The starting design was a 67-residue minibinder that rested its second and third helices against a Bacteroidales protein containing a bifunctional deaminase-reductase C-terminal domain.

Target sequence: MAKVQILTFQSIDGYMVEGCKEQYPSLYDERAVLYQGATFILNADSPLSMLMEDLENECNDAVYLIEALPRNESIINTMLQMRLVDEIVICTVPVLQGNGTRLFRTCIPPATCWESESTSISKNGTVRTVFRKIGPFDKNRV

Starting binder: EEERLVERYRDIFEEMAEALKSLPEREVSTEMPGFYEIALEEKGMSEDEAAIFMRALLRAYMEALRQ

A model of the two together, with the target as the first chain:
Amino acid sequence: MAKVQILTFQSIDGYMVEGCKEQYPSLYDERAVLYQGATFILNADSPLSMLMEDLENECNDAVYLIEALPRNESIINTMLQMRLVDEIVICTVPVLQGNGTRLFRTCIPPATCWESESTSISKNGTVRTVFRKIGPFDKNRV
Amino acid sequence: EEERLVERYRDIFEEMAEALKSLPEREVSTEMPGFYEIALEEKGMSEDEAAIFMRALLRAYMEALRQ
């Protein structure tokens, strides 16, 4: 069955980070690894028909990746609202940015519970955490 | 259950499906979040119902593309 991943790079204080290769080489390396593992890259102007067909095909192993960038906000909201996101990958770079764009700033996603599947730390101190969807939010669990 | 939900909200489903039909495929995701908000806030669907409704809208759009 096809899988949908959201990839985000954020500062310690929760703002999206567009790091350059010279300043944040581990950010660039993390992006490259995840992009190489994806079958398709989705953006705000991507057609959704192929994804929906692949999601209905149990023999398909395609990985659809959406990077959390301001231009992709509408497709990310759409996928979250339809409950089609399987994994959220959060890469935290070790900086305080003080301002910027947050993920989900124009649409509050449905409250849902996620579990940490893996966490890794790069030499530069970038922390990558993979979250997999469990289900609806349960306040007794947190 | 999808069919029951679409029948219960048929008027708004047909309105939204017709609106999507006029869009090129690359623009569909731009409009869908607004439709979700209407389903929740104006029509009183639960989040589960709204998710099902949104998928039904997209499926109807894909069916229309085949014609």

On binder helix 2, Glu25 hydrogen-bonded to target Ser49, while Ser29, Met32, Pro33 and Tyr36 lay along the target helix spanning Ser74 to Met82. Binder helix 3 gathered Ala51, Met54, Arg55 and Leu58 around target Met82. Its Glu47 and Asp48 formed salt bridges with target Arg83, and its Arg59 with target Glu56.

All structures and outcomes here were computer predictions, not laboratory measurements. Each variant mutated the incumbent, the best binder so far, and was compared with it.

With S29T/Y36N/M54Y in place, the binder was predicted to underperform the incumbent badly. No reliable pose emerged. Binder Ser29 had fitted among target Ala44, Ile75 and Thr78, where a branched threonine might crowd, but the changes facing target Gln81 and Met82 could equally have been responsible.

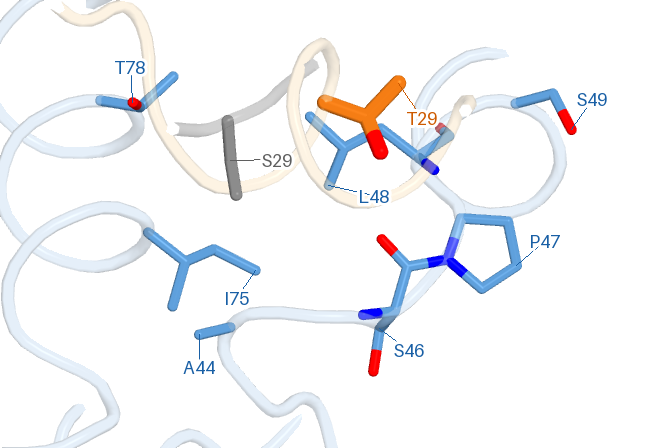
S29T laid onto the earlier pose near target Ala44, Ile75 and Thr78, with the old side chain gray, the new one orange and target residues blue. Dashes in these pictures mark polar contacts in a single prediction; the discussion ignores those that don't recur across predictions.

Predicted binding after P33N was on par with the incumbent's. Binder Pro33 had only rested against target Asn77, whereas the asparagine's amide added hydrogen bonds to Asn77, Thr78 and the Ser74 backbone. Such bonds replace bonds to water, which may explain why they brought no clear gain.

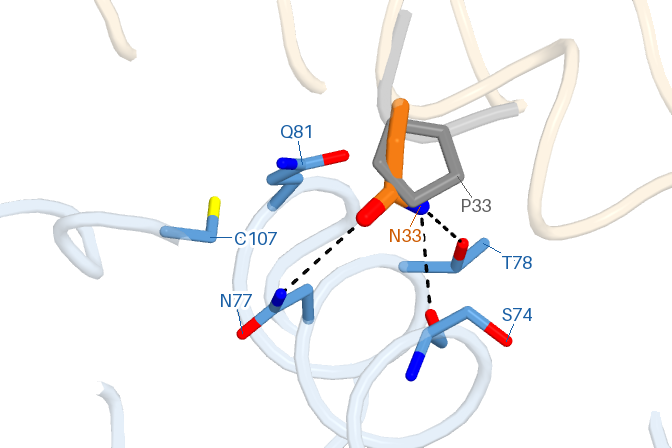
P33N with target Ser74, Asn77 and Thr78.

E25L/S29L/R55F sent predicted binding sharply down, leaving no trustworthy pose. The original side chains had hydrogen-bonded to target Ser49 and the backbones of Ala44 and Met82, respectively. Their hydrophobic replacements could not do that, a plausible shared cause.

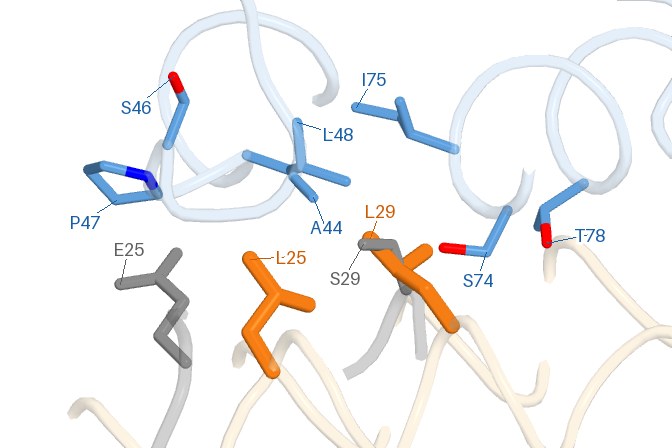
S29L and E25L with target Ala44, Pro47 and Ile75.

Owing to Y36M/E47I/D48Y, the modelled complex weakened greatly. The binder could not be placed with confidence. Both acids that had paired with target Arg83 were gone, which probably mattered, although the aromatic ring against target Gln81 was removed too.

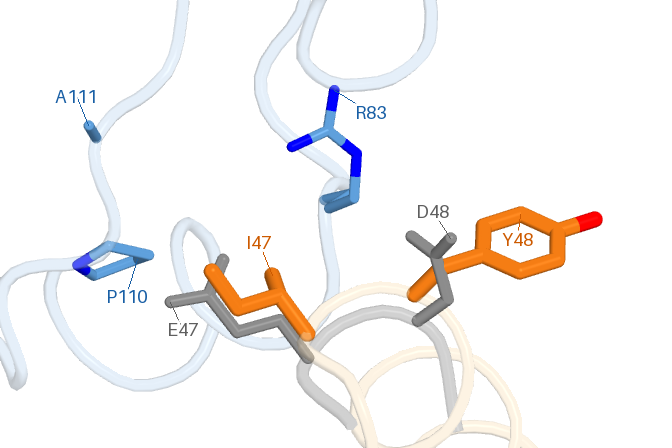
E47I and D48Y with target Arg83 and Pro110.

D48E/R55I/R59P was expected to lower affinity substantially. No dependable pose was found. The binder lost the arginines that had engaged the target's Met82 backbone and Glu56, and proline, lacking a backbone NH, may have disrupted helix 3.

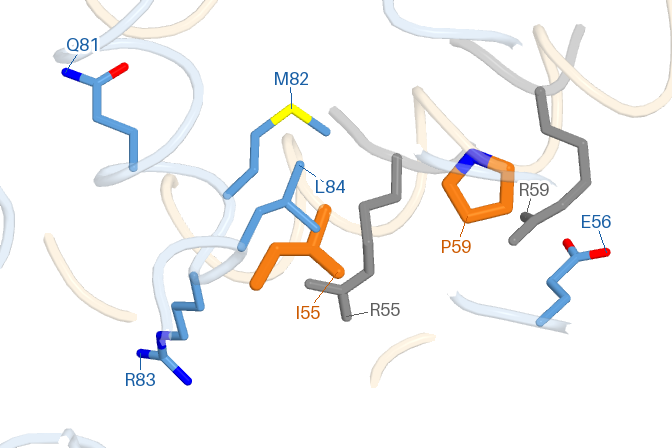
R55I and R59P with target Glu56 and Met82.

In a word, the prediction for Y36L/D48E/M62I was worse. Binder Leu36 still touched target Gln81, Glu48 kept the salt bridge to target Arg83, and Ile62 traded target Met52 for Glu53. Elsewhere, binder Ser29 left target Ile75 and Thr78 for the Ser46 and Leu48 backbones, so helix 2 may have been seated less well.

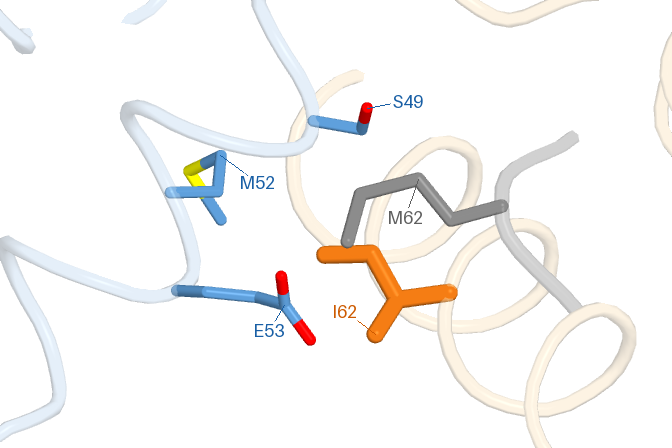
M62I with target Ser49, Met52 and Glu53.

With M54L in place, the binder appeared to match the incumbent in predicted binding. Leucine, similarly hydrophobic and comfortable in a helix, covered target Met82 as methionine had.

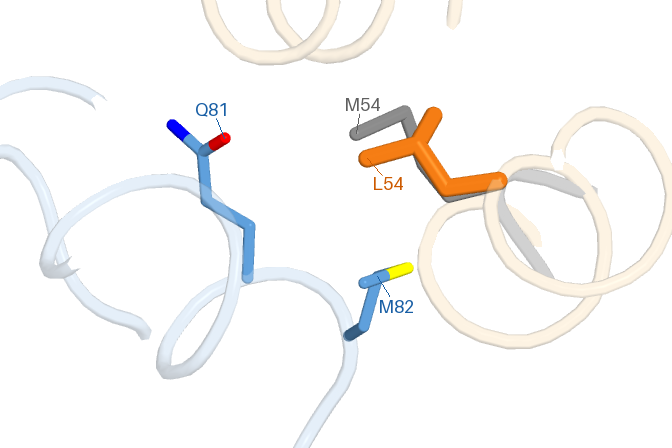
M54L with target Gln81 and Met82.

Predicted binding after E25S/Y36H/E47D was far worse than the incumbent's. Binder His36 gained a hydrogen bond to target Gln81, but Ser25 lost the bonds to target Ser49 and Asp47 only grazed target Arg83. Reach seemed important here, since an acid shortened by one carbon kept its charge yet lost its salt bridge.

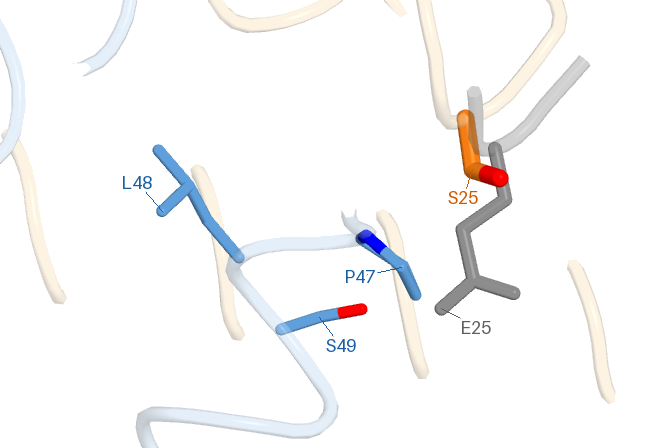
E25S with target Pro47, Leu48 and Ser49.

Y36E/E47V/L58R drove predicted binding steeply down, with no credible pose. Binder Leu58 had nestled among target Leu48, Met52 and Met82, and burying a charge there would likely be costly. The accompanying mutations also removed a ring from target Gln81 and an acid from target Arg83.

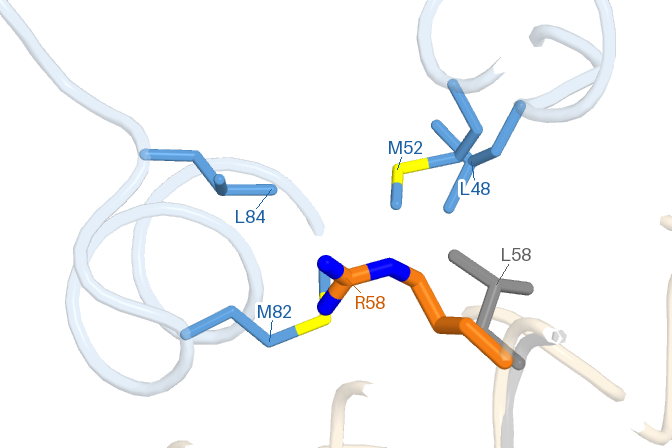
L58R laid onto the earlier pose near target Leu48, Met52 and Met82.

With M54P, the modelled complex weakened severely. Its pose could not be established. Because leucine had been tolerated here, the likely problem was proline distorting the middle of helix 3, which presented the binder's side chains to target Met82.

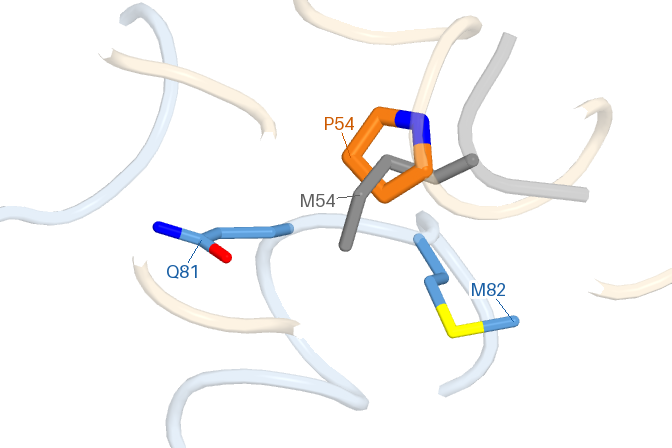
M54P with target Gln81 and Met82.

S29P/P33N/M54L was expected to raise affinity, and it became the incumbent. Binder Pro29 gave up serine's bond to target Ala44 but packed against target Ser74 and Ile75, keeping its backbone bond to Thr78. Binder Asn33 bonded to target Ser74, Asn77 and Thr78, binder Thr30 gained a bond to Ser74, and Leu54 stayed on target Met82. P33N and M54L had each been neutral alone, suggesting that the compact, rigid proline helped, either by itself or in combination.

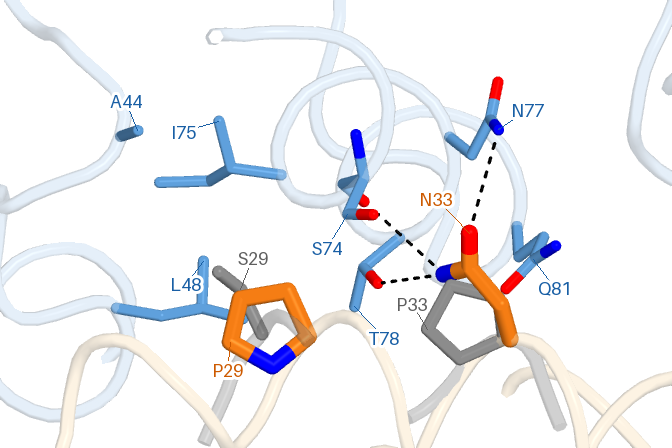
S29P and P33N with target Ser74, Ile75, Asn77 and Thr78.

The predicted effect of E25D was neutral, so the incumbent stayed. The shorter acid still lay against target Pro47 but lost the hydrogen bond to Ser49, which binder Tyr61 now touched. That bond was apparently dispensable in this setting.

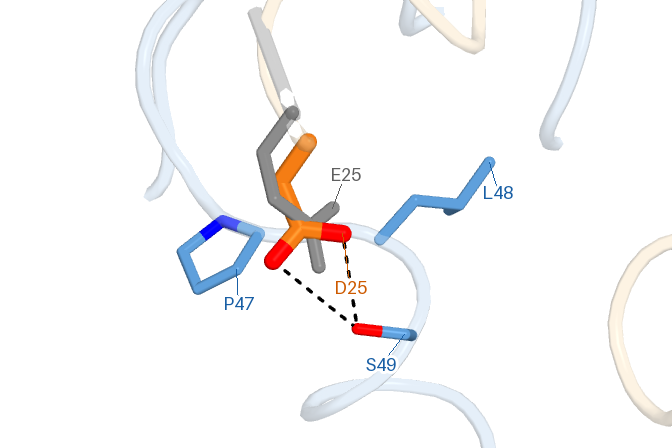
E25D with target Pro47 and Ser49.

With E2Q in place, the binder was predicted to match the incumbent. Neither side chain at this helix 1 position made lasting contact with the target, so removing the charge presumably had little to act on.

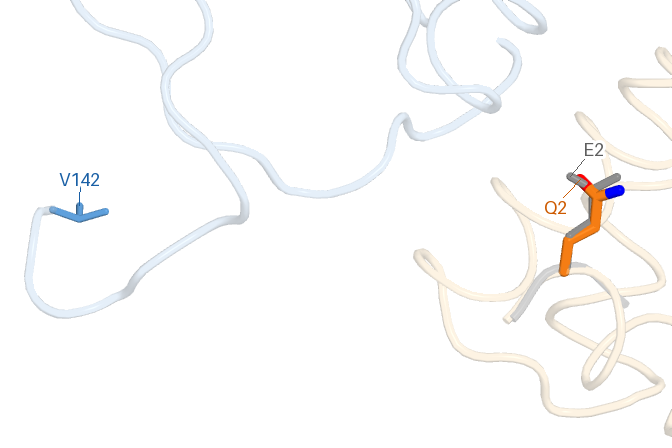
E2Q with target Val142.

Predicted binding after E1R was level with the incumbent's. The binder's first residue had no persistent target partner before or after, which probably explains why even a charge reversal passed unnoticed.

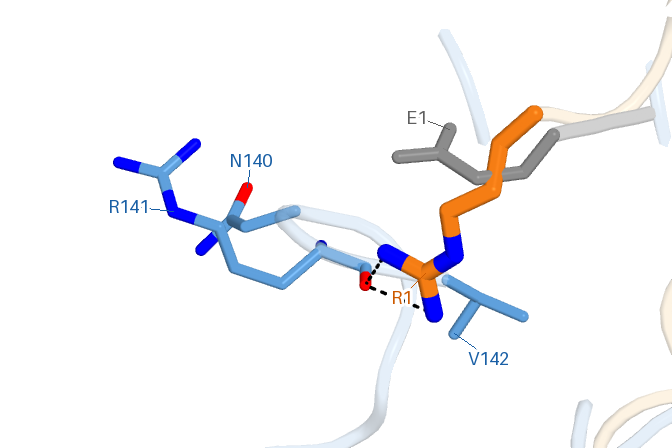
E1R with target Asn140, Arg141 and Val142.

N33Y/E47V/R55S brought predicted binding far down. No convincing pose remained. A bulky ring replaced the amide bonded to target Ser74, Asn77 and Thr78, valine could not pair with target Arg83, and serine was probably too short to cover target Met52 and Met82.

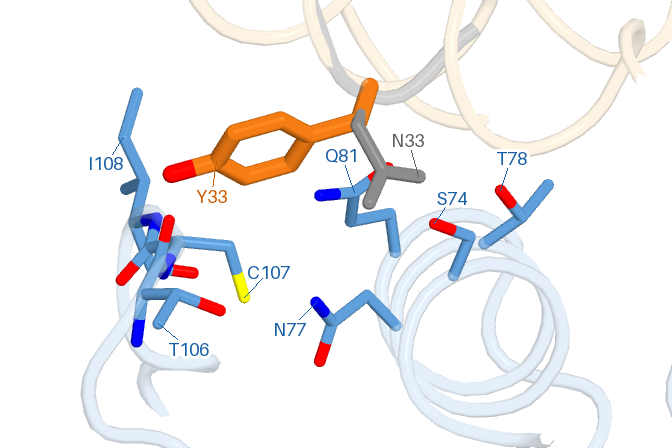
N33Y laid onto the earlier pose near target Ser74, Asn77 and Thr78.

Under Y36G/E47R/R55E, the modelled complex weakened. The pose shifted, with binder Glu55 taking over the salt bridge to target Arg83 and Arg47 bonding to the target's Cys107 backbone. Binder Gly36 lost target Gln81, and Pro29 and Met32 lost their contacts with target Thr78. The relocated charge pair apparently did not make up for the loosened helix 2.

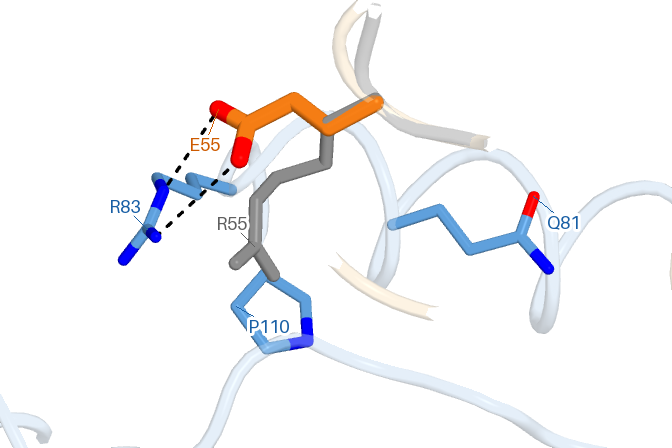
R55E, with the old binder laid onto the new pose, near target Gln81 and Arg83.

E1W/N33H/E41A was expected to lower affinity greatly. Binder positions 1 and 41 had little or no target contact, whereas His33 exchanged asparagine's bonds to target Ser74, Asn77 and Thr78 for bonding to Gln81. Binder Pro29 and Met32 also lost packing on that target helix. Histidine was thus the likeliest cause, though it was not tested alone.

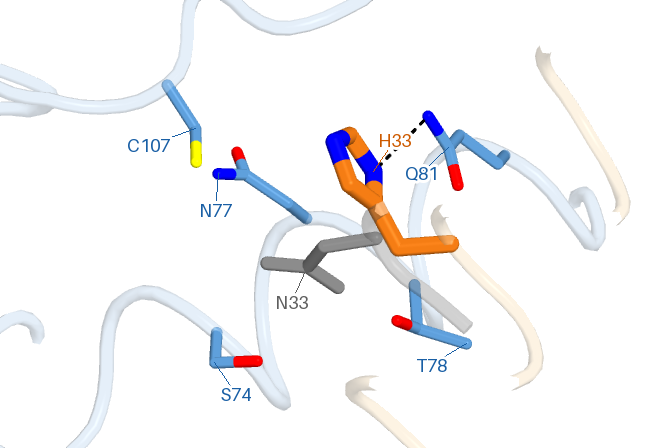
N33H with target Ser74, Asn77, Thr78 and Gln81.

In a word, the prediction for M62G was better, and it became the incumbent. Binder Met62 had lain against target Ser49 and Glu53, while glycine merely brushed Ser49. Binder Glu25 gained a bond to the target's Leu48 backbone, and binder Glu47 lost one to target Ala111. These contacts did not clearly explain the gain, though removing bulk may have let the helices settle more comfortably.

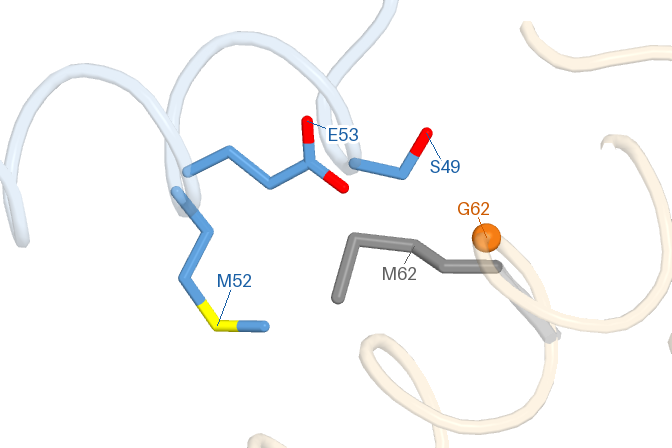
M62G with target Ser49, Met52 and Glu53.

The best design overall carried S29P/P33N/M54L/M62G. It had a confidently modelled interface and was predicted to bind far better than the start.

Final binder: EEERLVERYRDIFEEMAEALKSLPEREVPTEMNGFYEIALEEKGMSEDEAAIFLRALLRAYGEALRQ

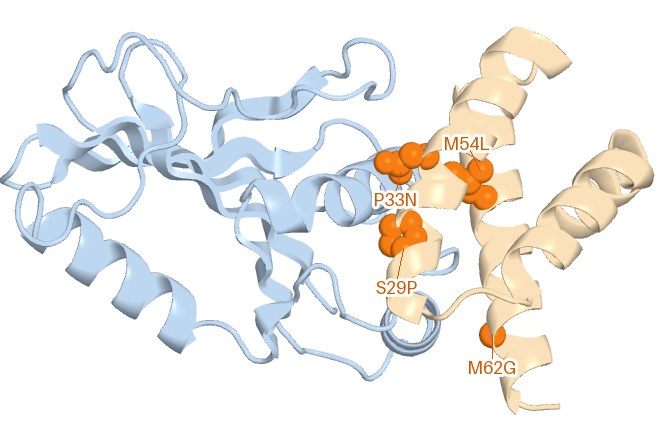
The final complex, with the target pale blue, the binder pale orange and side chains that differ from the start shown as orange spheres.

For this target, the predictions favored a binder that covered the hydrophobic patch of Leu48, Met52 and Met82. Binder Ala51, Leu58 and either leucine or methionine at 54 did this, helped by Arg55, whose long side chain also reached the target's Met82 backbone. Along the target helix from Ser74 to Gln81, the preferred binder combination was a compact Pro29, a small hydrogen-bonding Asn33, and Met32 and Tyr36 for packing.

Around the rim, the favored design paired binder Asp48 with target Arg83, Arg59 with target Glu56 and Arg66 with target Glu53, and kept Glu47 against target Pro110. Either acid served at binder position 25 beside target Pro47, glycine outperformed methionine at 62, and positions 1 and 2 mattered little.

The predictions argued most directly against proline at binder position 54. They also disfavored variants with rings such as tyrosine or histidine at 33, a charge at 58, or replacements for Tyr36, Glu47 or Arg55, but those mutations always came with others, so their individual costs remained uncertain.